Biochemist: Which surface of this MbcA/ParS/Xre antitoxin family protein, from an unclassified Marinifilum, does the antibody Fv cover?

The target: MKQDENKTIDDPTPEDLLVKGVELFGSKVKFDHWMNCPNSFLGEIKPYYLMFESGGIKKIYDELIRLEYGVFR

The starting Fv: VH: DVQLQESGPSLVKPSQTLSLTCSVTGDSISNEFWSWIRKFPGNRLEYMGYVKSEGKKYYNPSLKSRISITRDTSKNQYYLDLNSVTTEDTATYYCANELGVYWGQGTLVTVSA VL: DIVLTQSPATLSVTPGNSVSLSCRASQSVLRFGHWYQQKSHESPRLLIKATFLLNSGIPSRFSGSGSGTDFTLSINSVETEDFGMYFCQQTLTSPYTFGGGTKLEIK

Predicted complex (target, then binder):
Amino acid sequence: MKQDENKTIDDPTPEDLLVKGVELFGSKVKFDHWMNCPNSFLGEIKPYYLMFESGGIKKIYDELIRLEYGVFR
Amino acid sequence: DVQLQESGPSLVKPSQTLSLTCSVTGDSISNEFWSWIRKFPGNRLEYMGYVKSEGKKYYNPSLKSRISITRDTSKNQYYLDLNSVTTEDTATYYCANELGVYWGQGTLVTVSA
Amino acid sequence: DIVLTQSPATLSVTPGNSVSLSCRASQSVLRFGHWYQQKSHESPRLLIKATFLLNSGIPSRFSGSGSGTDFTLSINSVETEDFGMYFCQQTLTSPYTFGGGTKLEIK
């Protein structure tokens, strides 16, 4: 019932994105695909574009957290 | 625009501590991960580590416990301390943000007796 | 550590011709591969991010392709200001690592 690894990171790194993405999608390949697809919750751009913007990694990480809780739009 | 500038000594004796400062303008250092990278003679680049916020740091294991990267948000500066240097630490030292969008001009540090 | 191997080590080209520079990773870096240019007496300059994204202010003759274990920097119609060193980098897994470089020189 309760998951042992339910935490949120305030200052995520690219490696934190990888760990969370693989947990959520089940593989690096699926995480890479998600990172390479335009995302309506991130302004209809690919998450790979956001990585290099100030605060962009945090926005991507927060979206992964939102998906983990099953909240979709 | 974000700008970075390294400062510090150009010559350090073996066994001493190499201390460098990176001064950042155009953005607050609390908004990014800030890193140190060095380039050895012969064009080999090494990523030394980064700091973001208090308690969020990374150091390359190759530097073991010799390295410390700290920051001072009131001065908008971050720092490199590399202990117990040898001639093998002679390199050009760069400050940069984590993903390499912004770089300083680099500073050559020579370690010799 | 992820080892990045660049080839060729040196590439001689006549201005106006096109070239491709290769980076091979010892394990997949997905699209967390990047390309830098470094000219004499300058700092590295980010050209291509995430294997395919052109960095702001970089001429469109530069492009990137590939992912995983093999990614490529292409320069269409090389100009005289393009000569210098080129490095690939991975930022998927710590420690971040760089390739050994490719020197682009005039033929």
């Amino acid at each position: 019932m309760k998951q042992d690894e339910n935490k949120t990171i305030d200052d995520p790194t690219p490696e934190d994105l990888l760990v969370k993405g693989v947990e959520l999608f089940g593989s690096k390949v699926k995480f890479d695909h998600w990172m390479n697809c335009p995302n309506s919750f991130l302004g209809e751009i690919k998450p790979y574009y956001l990585m290099f913007e100030s605060g962009g990694i945090k926005k991507i990480y927060d979206e992964l957290i939102r998906l983990e809780y099953g909240v979709f739009r | 625009d974000v700008q970075l500038q390294e400062s510090g000594p150009s010559l350090v004796k073996p066994s001493q501590t190499l201390s460098l400062t990176c001064s950042v303008t155009g953005d607050s250092i609390s908004n990014e991960f800030w890193s140190w990278i060095r380039k050895f003679p012969g064009n080999r680049l090494e990523y030394m580590g980064y700091v973001k916020s208090e308690g969020k740091k990374y150091y390359n294991p190759s530097l073991k416990s010799r390295i410390s990267i700290t920051r001072d948000t009131s001065k908008n500066q971050y720092y490199l301390d590399l202990n117990s240097v040898t001639t093998e630490d002679t390199a050009t030292y760069y400050c940069a943000n984590e993903l390499g969008v912004y770089w300083g001009q680099g500073t050559l540090v020579t370690v010799s007796a | 550590d992820i080892v990045l191997t660049q080839s060729p080590a040196t590439l001689s080209v006549t201005p106006g011709n096109s070239v491709s520079l290769s980076c091979r990773a010892s394990q997949s870096v997905l699209r967390f591969g990047h390309w830098y240019q470094q000219k004499s007496h300058e700092s590295p300059r980010l050209l291509i991010k995430a294997t395919f994204l052109l960095n702001s202010g970089i001429p469109s003759r530069f492009s990137g392709s590939g992912s995983g274990t093999d990614f490529t920097l292409s320069i269409n119609s090389v100009e005289t200001e393009d000569f210098g060193m080129y490095f690939c980098q991975q930022t998927l897994t710590s420690p971040y690592t760089f390739g050994g470089g490719t020197k682009l020189e005039i033929k």

Structural biologist: It covers a helical face including the target's Tyr48 and Phe52, plus the loop around Asp11. Numbering runs sequentially along each chain. All structures and binding changes here are computed, and none is confirmed by measurement.

Biochemist: Light-chain Arg31 rests against target Asn36 and Tyr48, and light-chain Lys49 against Phe52. Are R31L and K49I together likely to hurt the interaction?

Structural biologist: Yes, predicted binding falls sharply. No reliable pose emerges, and neither substitution can be blamed individually.

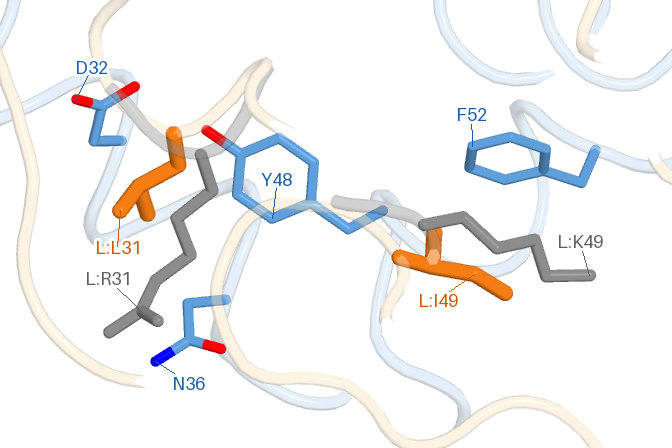
Light-chain R31L and K49I near target Asp32, Asn36, Tyr48 and Phe52, with old side chains gray, new ones orange and target residues blue. Here and below, any dashes link polar atoms that lie close in one sampled model; a bond that most other predictions lack is treated as absent in the text.

Biochemist: Light-chain Leu92 contacts target Leu18. Is L92R an improvement?

Structural biologist: No, a large predicted regression. The pose becomes uncertain; a charge probably suits this hydrophobic contact poorly.

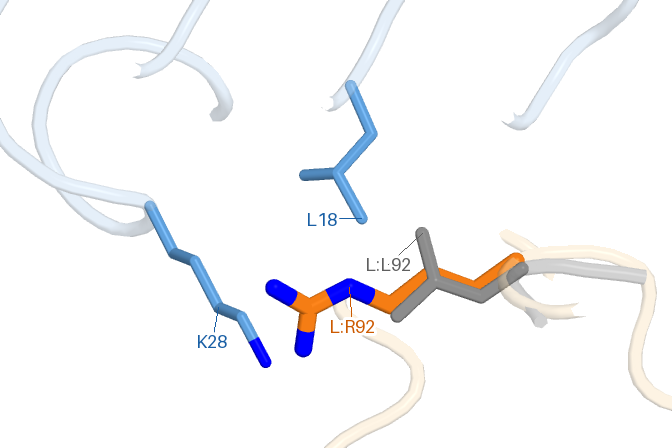
Light-chain L92R, overlaid on the earlier pose, near target Leu18 and Lys28.

Biochemist: Light-chain Leu30 lies against target Lys28 and Asp32. Does L30T improve or worsen binding?

Structural biologist: It worsens predicted binding and leaves no dependable pose. Threonine may be too short and polar to replace leucine's packing.

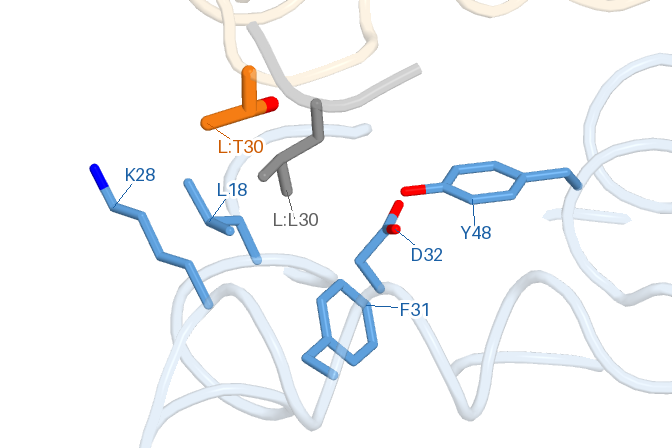
Light-chain L30T near target Lys28, Phe31 and Asp32.

Biochemist: Tell me if light-chain K49F, at the framework lysine touching target Phe52, compromises binding.

Structural biologist: Yes, severely, in the prediction. The pose is unresolved, but both hydrophobic replacements have fared badly, so lysine's flexibility or charge may matter.

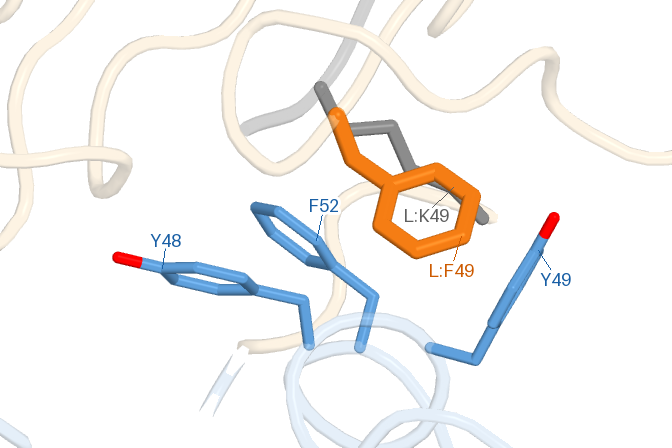
Light-chain K49F near target Tyr48, Tyr49 and Phe52.

Biochemist: Light-chain Thr93 just grazes target Glu15. Is binding enhanced by T93L?

Structural biologist: Yes, greatly enhanced in the model, making this the best design so far. Leucine packs against Glu15, probably reaching its nonpolar stem. The gain comes despite losses elsewhere, including heavy-chain Lys56's salt bridge to target Asp16.

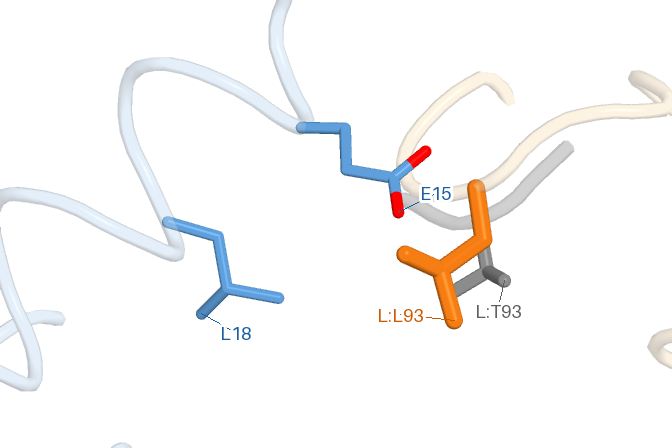
Light-chain T93L near target Glu15 and Leu18.

Biochemist: On that background, heavy-chain Leu99 touches target Phe52. Which way does L99M move binding?

Structural biologist: Upward, by prediction, and it is kept. Methionine contacts target Met51, Phe52 and Ile57, its long, flexible side chain probably fitting further into this hydrophobic patch.

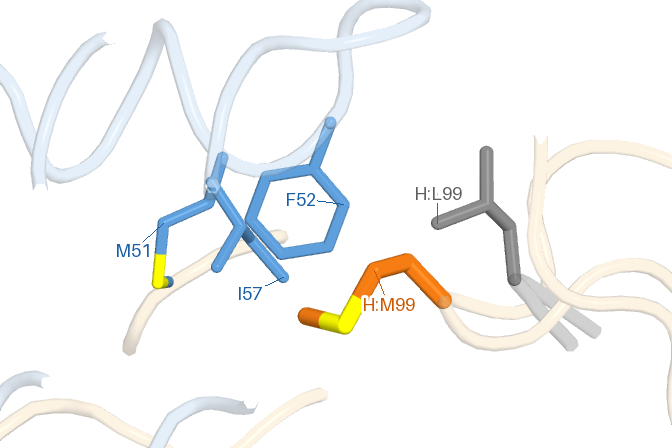
Heavy-chain L99M near target Met51, Phe52 and Ile57.

Biochemist: Heavy-chain Glu54 has no lasting contact, and light-chain Leu53 sits on target Tyr48 and Tyr49. Are E54N and L53I together likely to hurt?

Structural biologist: No, they should help, and both join the best design so far. Asn54 hydrogen-bonds to target Asp10 and Asp11, and heavy-chain Lys52 and Ser53 gain hydrogen bonds to Asp11. Ile53 retains both tyrosines. Removing a negative charge near aspartates plausibly helps, though neither substitution is isolated.

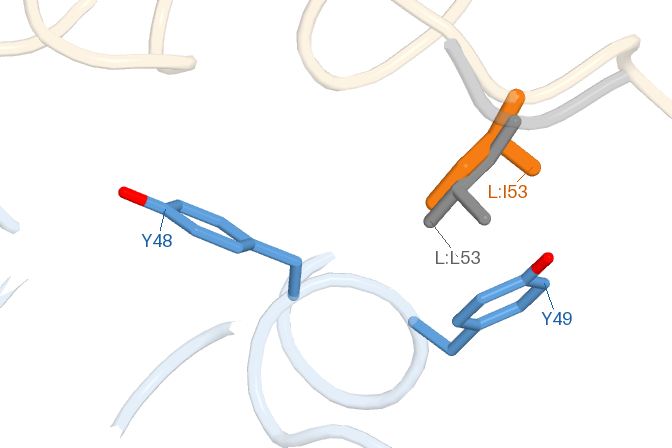
Light-chain L53I near target Tyr48 and Tyr49.

Biochemist: Light-chain Ile53 covers those tyrosines, while light-chain Tyr96 brushes target Pro14. Is I53K with Y96R an improvement?

Structural biologist: No, predicted binding is far weaker. Lys53 loses the tyrosines, and Arg96 still only brushes Pro14. Lost hydrophobic packing probably contributes, though the added charges could too.

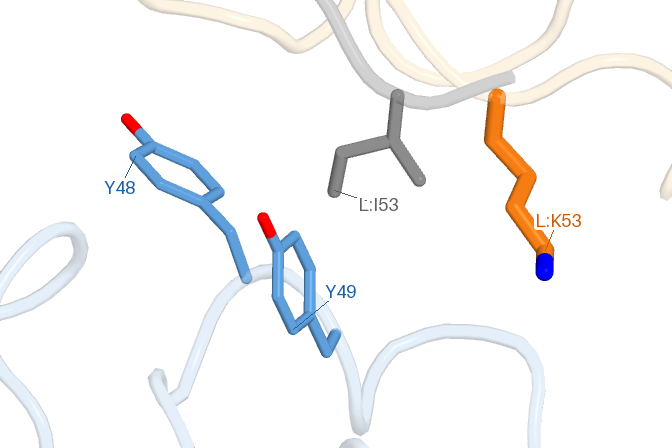
Light-chain I53K near target Tyr48 and Tyr49.

Biochemist: Heavy-chain Phe33 contacts target Asp11, and heavy-chain Met99 contacts Phe52 and Ile57. Does F33Y with M99Y improve or worsen binding?

Structural biologist: Neither; the prediction looks neutral, so the pair is dropped. Tyr33 scarcely reaches Asp11, and Tyr99 retains only Phe52. Some hydrogen bonds disappear, perhaps offset by a salt bridge from heavy-chain Lys52 to target Asp11.

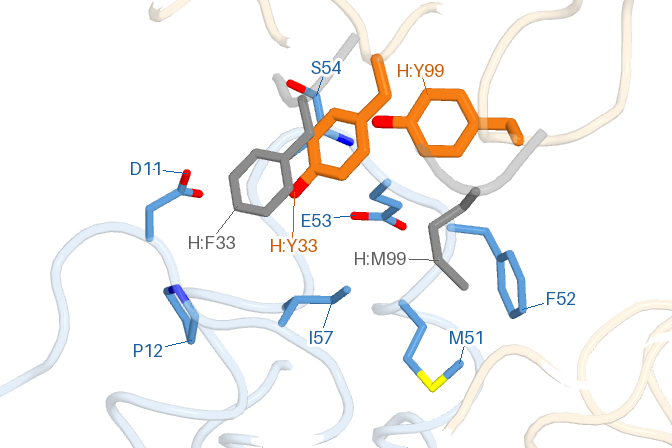
Heavy-chain F33Y and M99Y near target Asp11, Phe52 and Ile57.

Biochemist: Heavy-chain Tyr50 skims target Thr13, and light-chain Leu93 rests on Glu15. Tell me if Y50H with L93D compromises binding.

Structural biologist: Yes, predicted binding is badly compromised. His50 has no steady partner, and Asp93 puts a negative charge beside Glu15. Repulsion is a likely contributor, although the mutant doesn't separate the two effects.

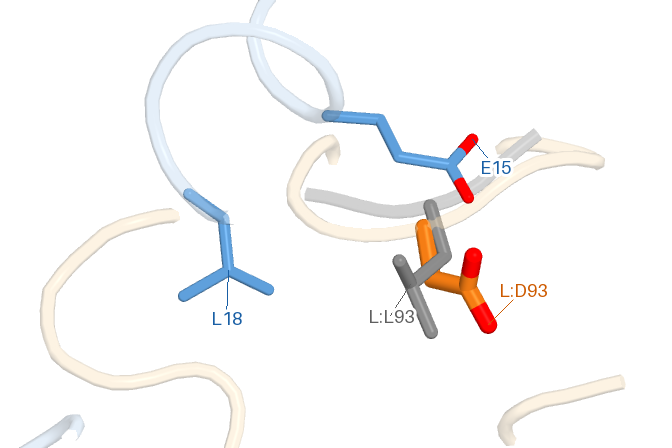
Light-chain L93D near target Glu15 and Leu18.

Biochemist: Heavy-chain Asp27 has no stable contact; light-chain Phe32 touches target Pro14, Phe31, Tyr48 and Met51. Does D27L with F32L enhance binding?

Structural biologist: No, predicted binding is essentially unaltered, and neither is kept. Leu32 retains Tyr48 and Met51, while Leu27 grazes target Ser54. A new hydrogen bond from heavy-chain Glu32 to Ser54 may compensate for lost packing.

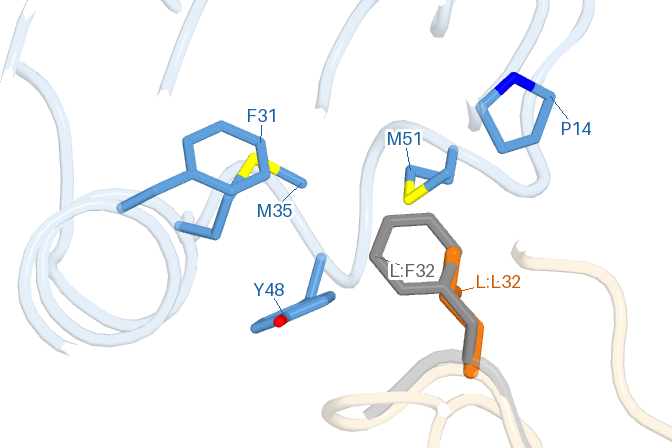
Light-chain F32L near target Pro14, Phe31, Tyr48 and Met51.

Biochemist: Light-chain Leu92 touches target Leu18 and now shares a backbone hydrogen bond with Glu15. Which way does L92I move binding?

Structural biologist: Neither way in the prediction, so leucine stays. Isoleucine loses the hydrogen bond but keeps Leu18, suggesting the hydrophobic contact matters more.

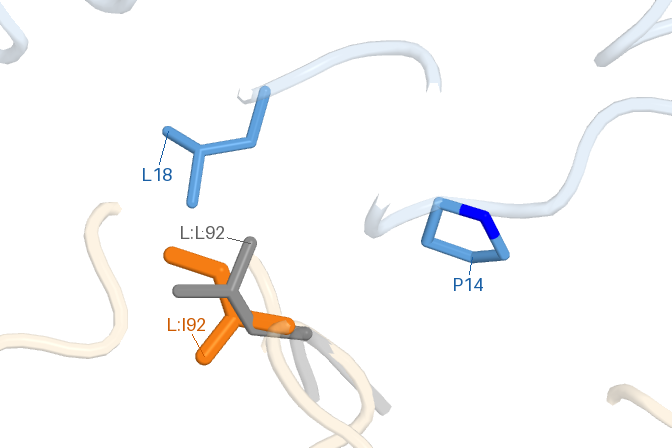
Light-chain L92I near target Pro14 and Leu18.

Biochemist: Light-chain Leu30 now contacts target Phe31 and Asp32, beside light-chain Phe32 and its four partners. Are L30K and F32S likely to hurt?

Structural biologist: Yes, they are expected to hurt greatly. No trustworthy pose remains, possibly because two neighboring hydrophobic side chains disappear at once.

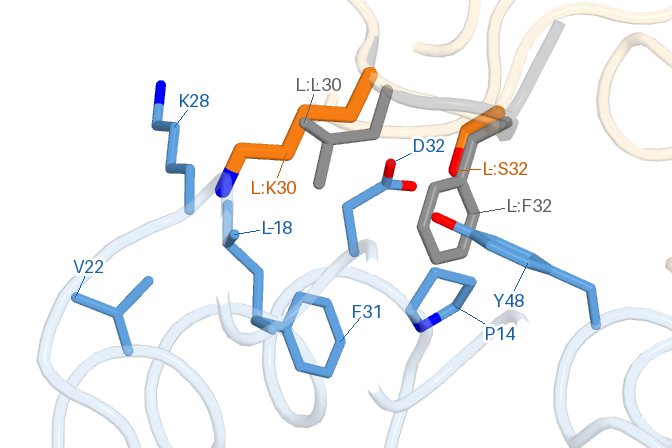
Light-chain L30K and F32S, overlaid on the earlier pose, near target Pro14, Phe31, Asp32 and Tyr48.

Biochemist: Is light-chain L92S with Y96Q an improvement, replacing the leucine on target Leu18 and the tyrosine skimming Pro14?

Structural biologist: No, a large computed regression. Ser92 only brushes Glu15 and Leu18, and Gln96 has no steady contact. Serine is probably too small and polar, though Y96Q may share responsibility.

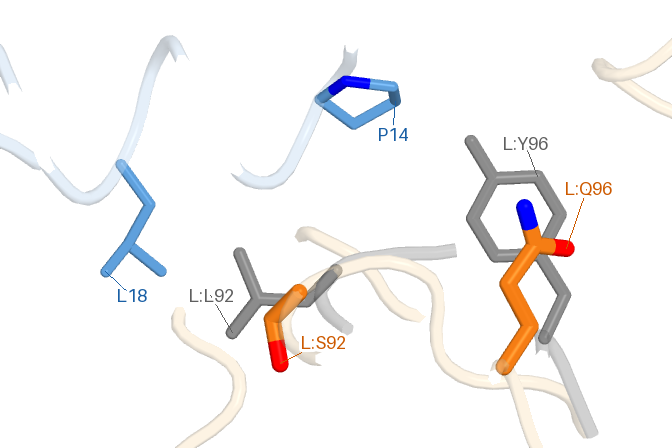
Light-chain L92S and Y96Q near target Pro14 and Leu18.

Biochemist: Heavy-chain Glu32 lies against target Ser54. Does E32Q improve or worsen binding?

Structural biologist: Neither, as modelled, so glutamate stays. Glutamine makes the same contact, suggesting the charge matters little.

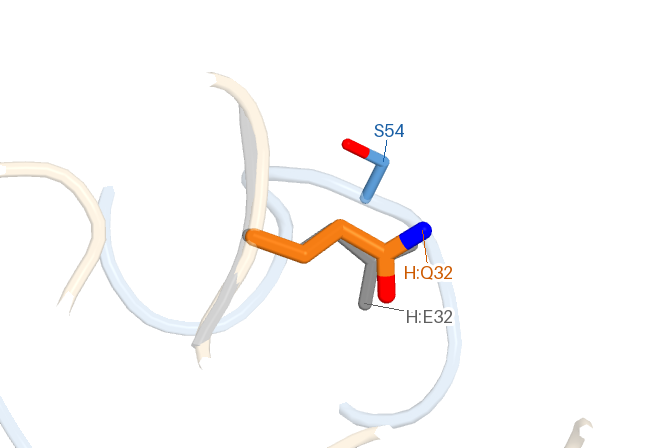
Heavy-chain E32Q near target Ser54.

Biochemist: Light-chain Arg31 now forms a salt bridge with target Asp32, hydrogen-bonds to Asn36 and touches Tyr48. Tell me if R31F compromises binding.

Structural biologist: Yes, predicted binding drops steeply, with no convincing pose. Like leucine earlier, phenylalanine cannot supply those polar interactions, which probably explains the loss.

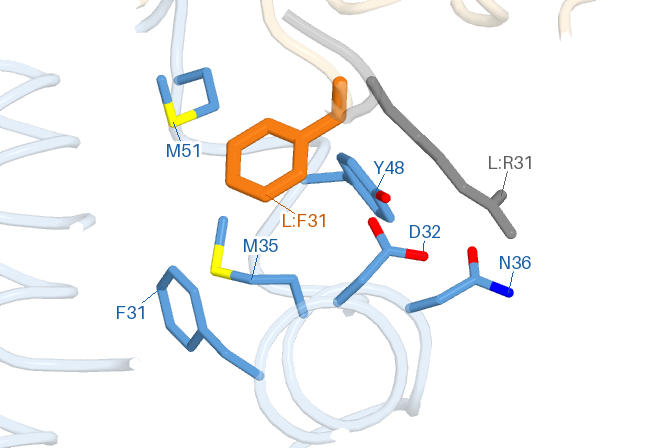
Light-chain R31F near target Asp32, Asn36 and Tyr48.

Biochemist: Is binding enhanced by I53T, at the light-chain isoleucine on target Tyr48 and Tyr49?

Structural biologist: No, greatly diminished in the prediction. Threonine loses both tyrosines and the pose shifts. Since lysine also loses them, the position seems to need a sizable hydrophobic side chain.

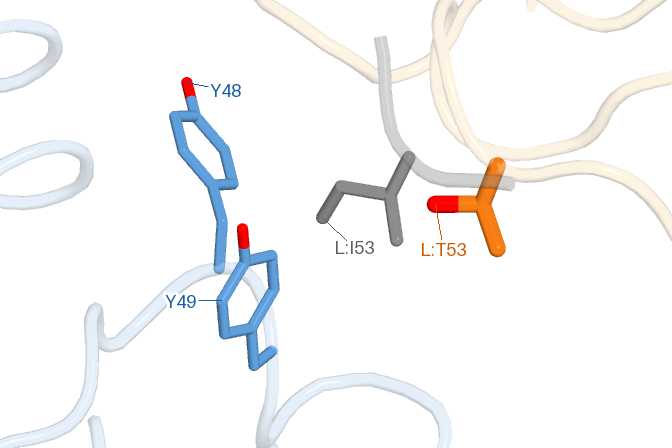
Light-chain I53T near target Tyr48 and Tyr49.

Biochemist: Which design is best overall?

Structural biologist: The one carrying light-chain T93L and L53I with heavy-chain L99M and E54N. Its interface is confidently modelled, and its predicted binding is far better than the starting design's.

Its sequences: VH: DVQLQESGPSLVKPSQTLSLTCSVTGDSISNEFWSWIRKFPGNRLEYMGYVKSNGKKYYNPSLKSRISITRDTSKNQYYLDLNSVTTEDTATYYCANEMGVYWGQGTLVTVSA VL: DIVLTQSPATLSVTPGNSVSLSCRASQSVLRFGHWYQQKSHESPRLLIKATFILNSGIPSRFSGSGSGTDFTLSINSVETEDFGMYFCQQTLLSPYTFGGGTKLEIK

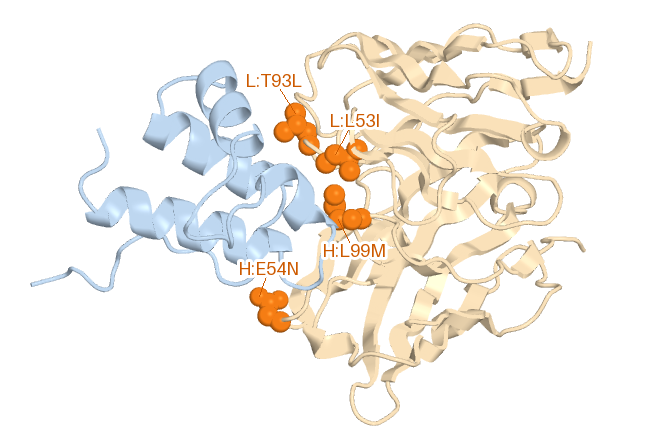
The final complex, with the target pale blue, the binder pale orange and side chains differing from the start as orange spheres.

Biochemist: What does this target want from a binder?

Structural biologist: The predictions favor hydrophobic packing with a few well-placed polar groups. On the light chain, that means leucine at 93 against target Glu15, leucine or isoleucine at 92 against Leu18 and at 53 against Tyr48 and Tyr49, and hydrophobic residues at 30 and 32. They also favor keeping light-chain Arg31 for target Asp32 and Asn36, and light-chain Lys49 beside Phe52.

On the heavy chain, they favor Met99 against target Phe52 and Ile57, and probably Asn54 beside Asp10 and Asp11. They argue against charged or small polar residues at the hydrophobic contacts, an acid facing target Glu15, and hydrophobic replacements for light-chain Arg31 or Lys49.